# Mutating a helical minibinder against DPC56_07235

The starting design was a 92-residue minibinder that laid its third and fourth helices across a helix, a strand and neighbouring loops of its target, the UPF0235 protein DPC56_07235 from Methanobacteriales. All structures were computer models, and all effects on binding were predicted from them rather than measured.

Target sequence: MGIREDSDGVLVDIEVSVGSSKFEIGDYNPWRERLEVKVKSPPSKGKANKELIKEFSNIFEKEVKIIHGIKSPYKTLRIKKINKSDFIKKLKLEKVIKRGSA

Starting binder sequence: MREVLEELLRLIEEAAEMFRERGPELRELYEEAEEIAREARRMLRRGELPREAVREIFIDFINVILKDDEVKDYFFGKYDDALEEFEERLYQ

Backbone model:
């Protein structure tokens, strides 16, 4: 599952597209199990990483760290002090996320 | 893992020095980098070097250097290959 919770917050697996005209958090891709994210930054010198931290921190008003994928479009972020339910609600992902059986 | 952490510590110390040289406006970043370095030194002294602990040092280092554009550009430029290698070794 590309969105998961631990005692420190939420871990999200993302796929990053660089060089976009604007920053945009897109849809969750259930086949790749990654949140699609477009960044304005070019692909070098850690610029995409810094943009991701800045924009996610602004959206959630929480500390954000890159946990994995510093040189890859396939990255993992941690957003601290938030739970999975609030993360899903904030990004309006309720319909895309796989439902459990009742 | 000793050699990996020793190499990482040298990079952390270089970042800390860059923050210190920039003056008091980056004092908090200097203090963050020094705290990371102190933890790495404690790990080396005790010899307790599980991959996961060394990985946390790397994560903390990456995230502190991303907070300043000049230091970020320096490390992701000069040490680009080394940073990739650290991640490969620590996430096997």

Binder helix 3 set Ile59 against target Ile67 and Ile62 against target Ile70, while its Asp60 paired with target Lys65. Helix 4 reached from target Gly46 and Lys50 to the target loop spanning Gly69 to Lys71. Every mutation below was made in the binder, with the starting design serving as the first lead.

## 1. Leu66Val and Phe76Val

Leu66, in helix 3, touched target Asn49 and Ile53, and Phe76, in helix 4, rested on target Lys45 and Gly46. Changing both to valine was predicted to diminish binding greatly. The mutant could not be placed reliably on the target, so a loss of packing by the shorter side chains is only a guess.

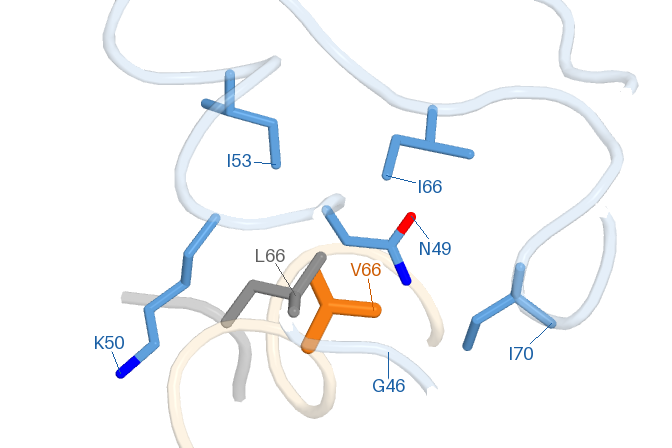
Leu66Val near target Asn49, Lys50 and Ile53, with the old side chain gray, the new one orange and target residues blue. Throughout, dashed lines are the polar contacts of just the one model drawn; the text goes by what most predictions agree on, which may be fewer bonds.

## 2. Leu29Ala and Val64Leu

Neither Leu29 in helix 2 nor Val64 in helix 3 made lasting contact with the target. The mutant ranked higher and became the current lead. Both new residues also stayed off the interface, so the contacts do not explain the gain.

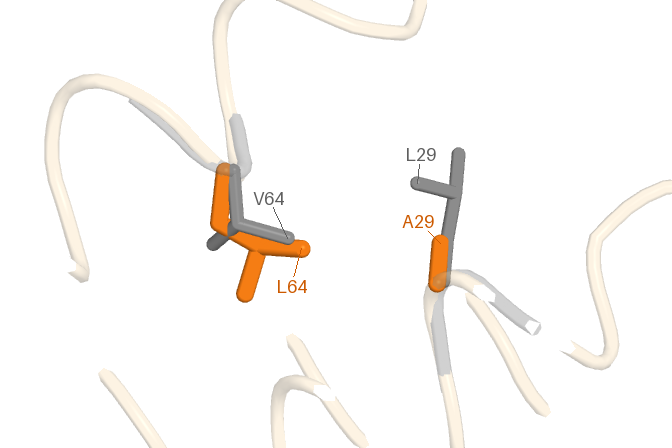
Leu29Ala and Val64Leu, with no target residue near enough to be drawn.

## 3. Lys72Ile and Tyr91Thr

Lys72, in helix 4, lay against target Gly46 and Lys50. Tyr91, in the binder's tail, touched target His68 and hydrogen-bonded to the backbone of target Ile67. Together the mutations were predicted to boost binding greatly, and both joined the current lead.

Ile72 kept the same partners, while Thr91 kept only target His68. Binder Arg55 now bonded to the backbone of target Ile67, binder Glu56 paired with target Arg78, and binder Asp69 met target Lys47, although binder Leu66 lost target Lys50 and Ile53. Isoleucine may have helped by preserving packing while removing a positive charge beside several target lysines, but this mutant could not separate the two mutations.

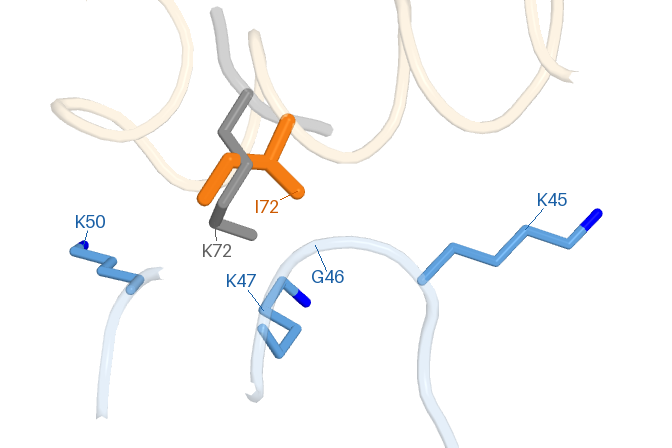
Lys72Ile beside target Lys45, Gly46, Lys47 and Lys50.

## 4. Leu66Gln and Ile72Ala

In the current lead, Leu66 touched target Gly46 and Asn49, and Ile72 covered target Gly46 and Lys50. This mutant ranked far lower. Gln66 reached target Asn49, Ile53 and the Lys50 backbone, but Ala72 held no contact. The new hydrogen bond apparently could not make up for the lost nonpolar cover over target Gly46.

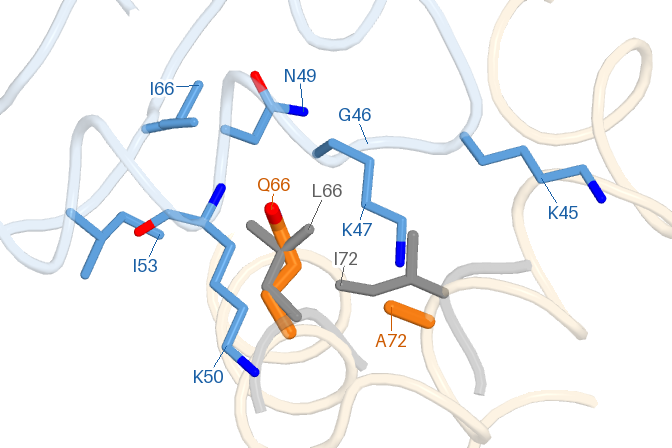
Leu66Gln and Ile72Ala around target Gly46, Asn49, Lys50 and Ile53.

## 5. Asp73Asn and Leu83Lys

In helix 4, Asp73 formed a salt bridge with target Lys47, and Leu83 grazed target Ile70. Predicted binding fell sharply, and no dependable model of the complex emerged. Removing an acid and adding a base may both have been unfavorable opposite a lysine-rich surface.

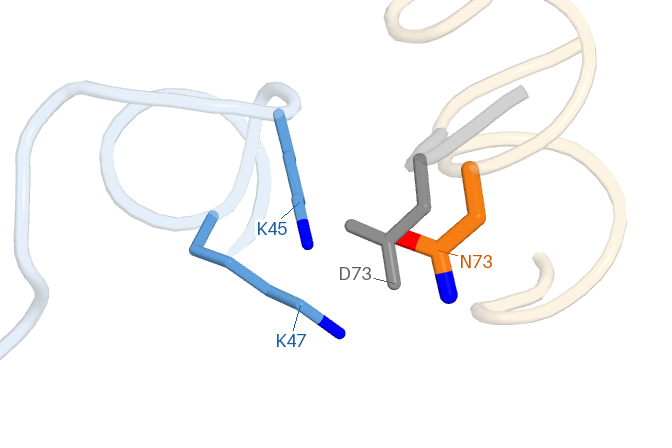
Asp73Asn near target Lys45 and Lys47.

## 6. Leu26Ala and Thr91Tyr

Leu26 sat in a binder loop off the interface, while Thr91 touched target His68. The ranking was essentially unchanged, and the current lead was kept. The restored tyrosine regained its bond to the backbone of target Ile67, while binder Arg55 lost its own and binder Glu56 lost its salt bridge. This seemingly even trade suggests that Lys72Ile supplied most of the gain in mutant 3, provided Leu26Ala had little effect.

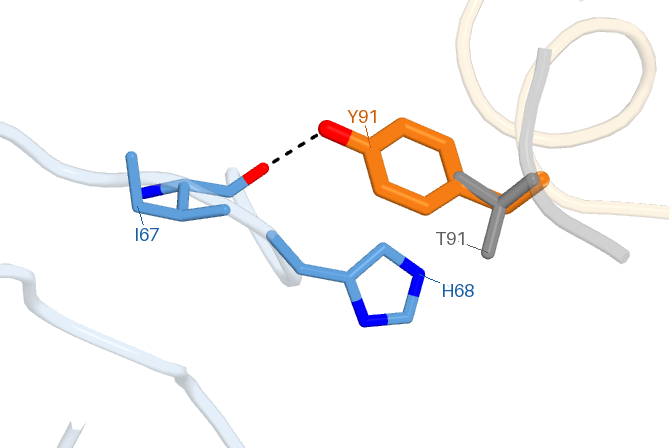
Thr91Tyr beside target Ile67 and His68.

## 7. Arg38Asp and Ile72Ala

Arg38, in helix 2, had no stable target partner, whereas Ile72 pressed against target Gly46 and Lys50. The pair was predicted to diminish binding. Ala72 merely brushed target Lys45, binder Asp69 left target Lys47, and the salt bridge to target Arg78 disappeared. Alanine was probably too small for the site, although Arg38Asp may have contributed.

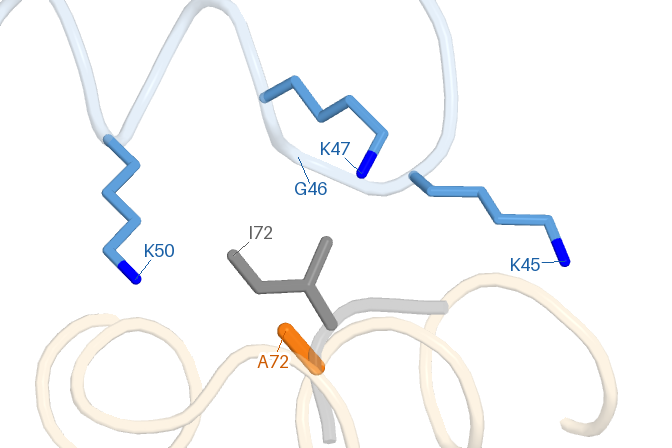
Ile72Ala near target Lys45, Gly46 and Lys50.

## 8. Asp69Ala and Glu84Asp

Both helix 4 acids formed salt bridges, Asp69 with target Lys50 and Glu84 with target Lys71. Their mutant ranked lower than the current lead. Asp84 kept its bridge, but Ala69 lost both target Lys50 and the neighbouring Lys47, making the missing carboxylate at position 69 the likelier cause.

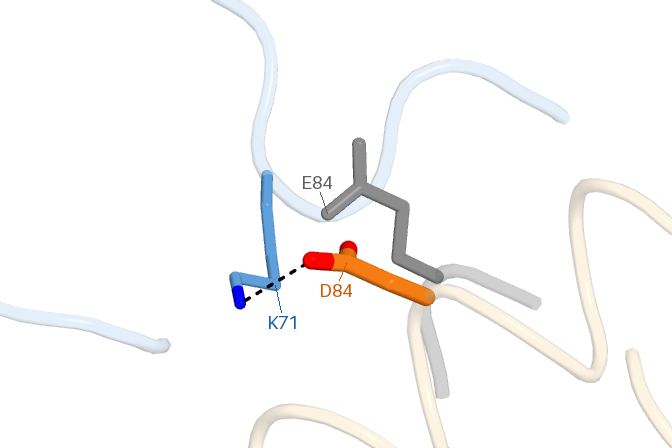
Glu84Asp beside target Lys71.

## 9. Leu83Met and Glu87Asn

Leu83 only skimmed target Ile70. Glu87, late in helix 4, lay along target His68 to Ile70 and hydrogen-bonded to the backbone of target Gly69 and Ile70. A large drop in predicted binding followed. Neither new residue held on to the target. Glutamate's charged tip suits a loop's exposed backbone amides, and the shorter, neutral asparagine probably could not replace it.

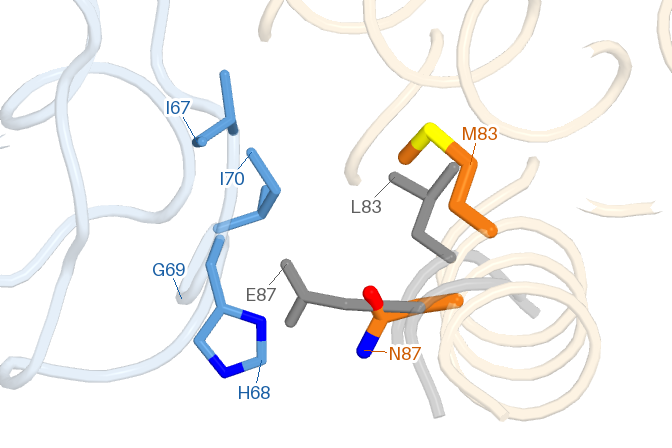
Glu87Asn and Leu83Met near target His68, Gly69 and Ile70.

## 10. Lys67Asp and Ile72His

Lys67, at the end of helix 3, lightly touched target Lys50, while Ile72 contacted target Gly46 and Lys50. The mutant ranked much lower. Asp67 found no partner. His72 kept target Gly46 and bonded to the backbone of target Lys45 but lost target Lys50, and binder Leu66 slipped off target Gly46. A polar ring may fit this patch less well than an aliphatic side chain.

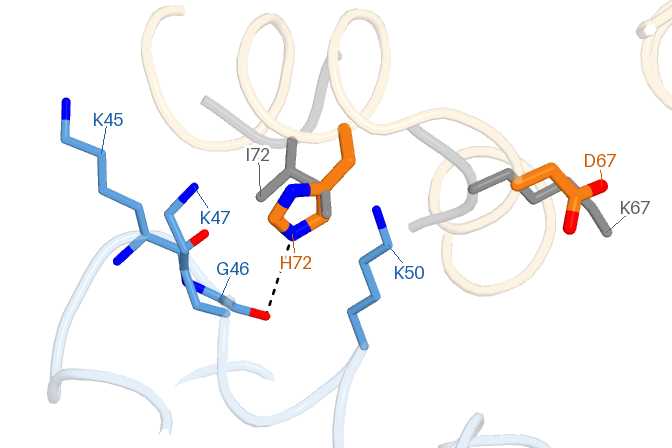
Ile72His and Lys67Asp near target Lys45, Gly46 and Lys50.

## 11. Ile59Met and Lys67Gln

Ile59 rested on target Ile67, and Lys67 just reached target Lys50. These mutations were predicted to diminish binding. Met59 added a contact with target Ile66 and Gln67 remained marginal, but binder Glu56 lost target Arg78. That broken salt bridge, or the cost of ordering a flexible methionine, may have outweighed the added packing.

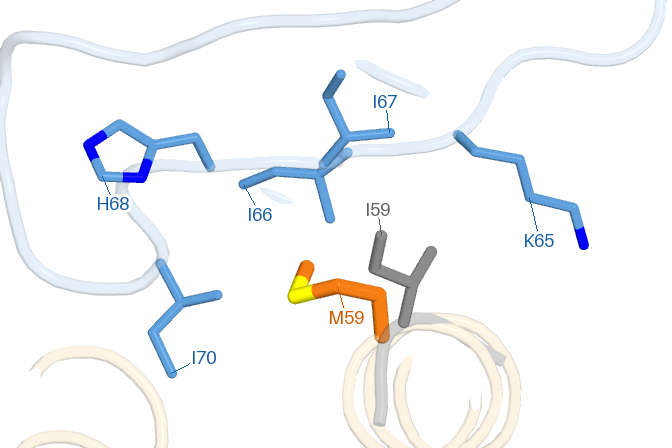
Ile59Met beside target Ile66 and Ile67.

## 12. Ile72Ser and Phe76Ser

Ile72 and Phe76, a helical turn apart, shared target Gly46, and Ile72 also met target Lys50. With serine at both positions, the design ranked far lower. Ser72 scarcely reached the glycine, and Ser76 lost contact. Because glycine has no side chain, covering it probably requires bulk from the binder.

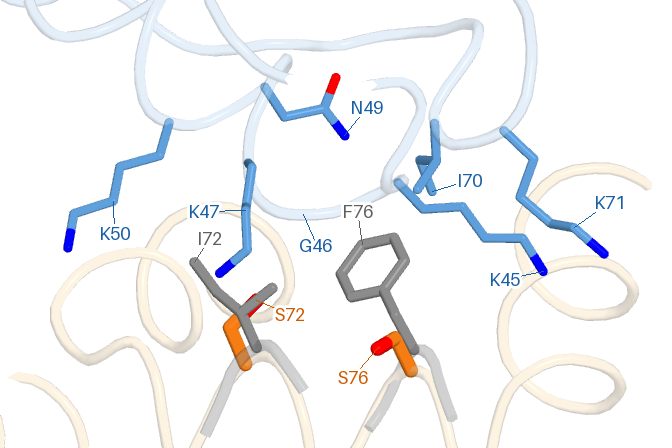
Phe76Ser and Ile72Ser around target Gly46 and Lys50.

## 13. Asn63Phe and Glu87Thr

Asn63, in helix 3, touched target Lys65 and hydrogen-bonded to the backbone of target Ile66, while Glu87 held the backbone of target Gly69 and Ile70. Binding was predicted to diminish steeply. Phe63 packed against target Ile53 and Lys65, and Thr87 only grazed target Ile70. Both positions had lost their hydrogen bonds, which extra nonpolar contact apparently could not offset.

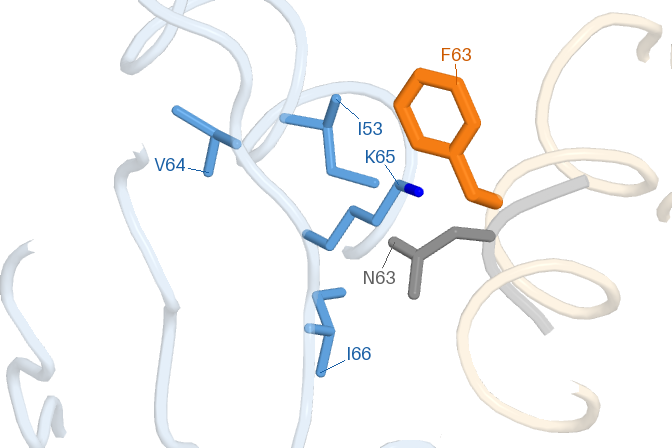
Asn63Phe near target Ile53, Lys65 and Ile66.

## 14. Ile59Tyr and Asn63Trp

Ile59 met the target strand at Ile67, and Asn63 met it at Lys65 and Ile66. The doubly aromatic mutant ranked lower. Tyr59 spread over target Ile66, Ile67, His68 and Ile70 and bonded to the Ile67 backbone, which binder Arg55 released. Trp63 kept target Lys65 but lost the bond to target Ile66. Here too, a well-placed polar group may have mattered more than broader contact.

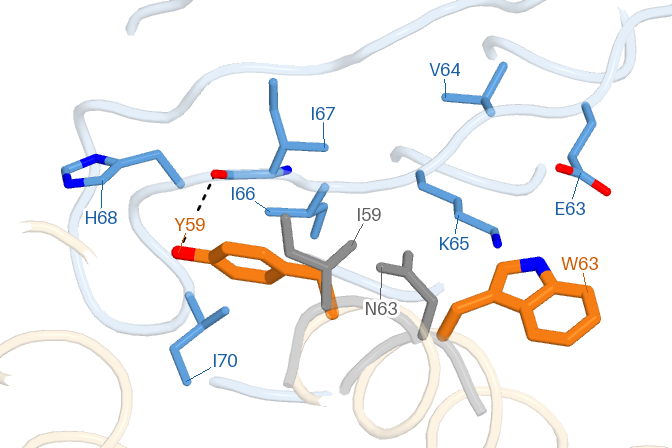
Ile59Tyr and Asn63Trp along target Lys65, Ile66, Ile67 and His68.

## 15. Ile59Met and Glu87Asp

Ile59 leaned on target Ile67, and Glu87 was anchored to target Gly69 and Ile70. This combination ranked far below the current lead. Met59 touched target Ile66, Ile67 and Ile70, while Asp87 touched only target Ile70 and made no hydrogen bonds. Since Ile59Met accompanied a milder loss in mutant 11, the shortened acid probably did much of the damage, despite retaining its charge.

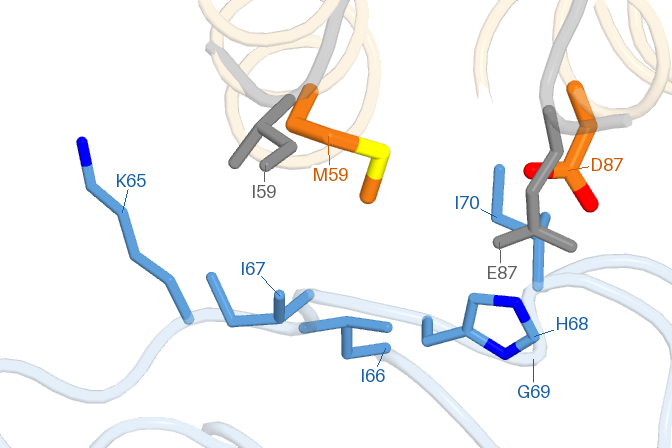
Glu87Asp and Ile59Met near target Ile67, Gly69 and Ile70.

## 16. Lys67Glu and Ile72Val

Lys67 made glancing contact with target Lys50, and Ile72 spanned target Gly46 and Lys50. Predicted binding diminished. Glu67 formed no salt bridge despite its complementary charge, and Val72 retained only target Gly46. Even one carbon fewer may have left position 72 too short to reach the lysine.

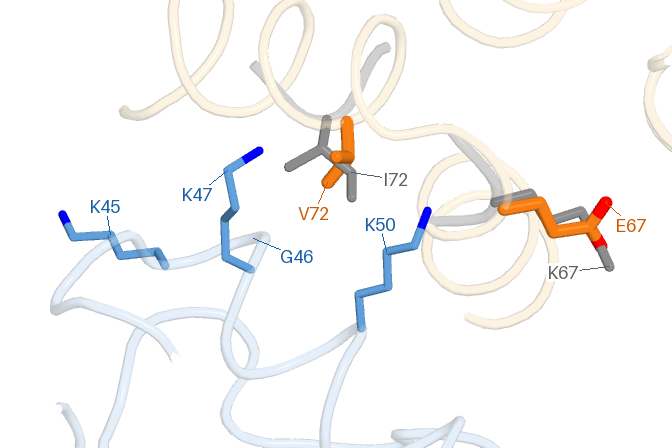
Ile72Val and Lys67Glu near target Gly46 and Lys50.

## 17. Arg55Val and Asp73Leu

Arg55, in helix 3, bonded to the backbone of target Ile67, and Asp73 paired with target Lys47. The mutations were predicted to diminish binding greatly. Neither replacement engaged the target, and binder Asp69 also lost target Lys47. Nonpolar side chains can supply neither polar interaction, which likely explains the drop.

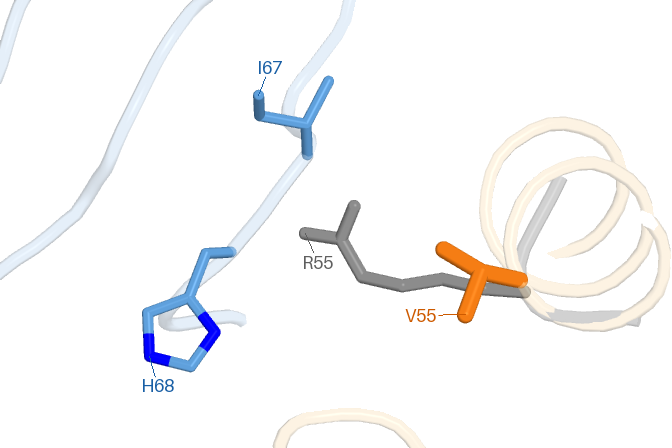
Arg55Val near target Ile67 and His68.

## What the target wants from a binder

The best design was mutant 3, which carried Leu29Ala, Val64Leu, Lys72Ile and Tyr91Thr. It ranked far above the start, and its interface was predicted with confidence.

Final binder sequence: MREVLEELLRLIEEAAEMFRERGPELREAYEEAEEIAREARRMLRRGELPREAVREIFIDFINLILKDDEVIDYFFGKYDDALEEFEERLTQ

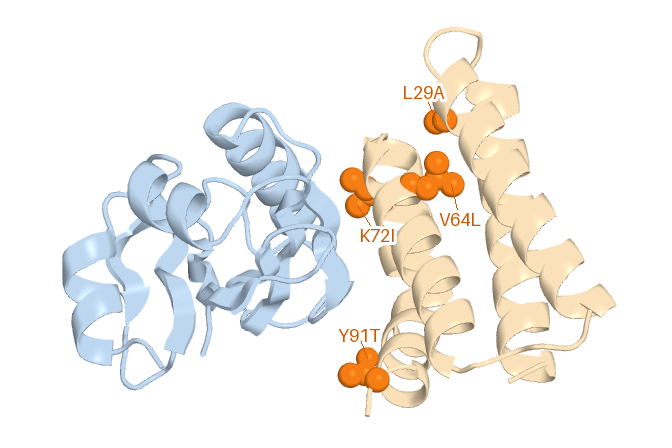
The final complex, with the target pale blue, the binder pale orange and side chains that differ from the start as orange spheres.

Because mutations came in pairs, the preferences at single positions remain inferences. The predictions favor nonpolar cover over target Gly46 from binder Leu66, Ile72 and Phe76, with isoleucine the best residue tried at 72. They also favor acids facing the target's lysines, notably binder Asp69 and Asp73. Binder Glu56, Asp60, Asp80 and Glu84 supplied further salt bridges.

Along the target's strand and loop, the predictions favor side chains that hydrogen-bond to backbone: binder Arg55, Asn63 and especially a full-length Glu87. Binder position 59 fared best as isoleucine, while 91 tolerated threonine or tyrosine. The predictions argue against small or polar residues over target Gly46, positive charge near the target's lysines, shortening binder Glu87, and trading backbone hydrogen bonds for aromatic bulk.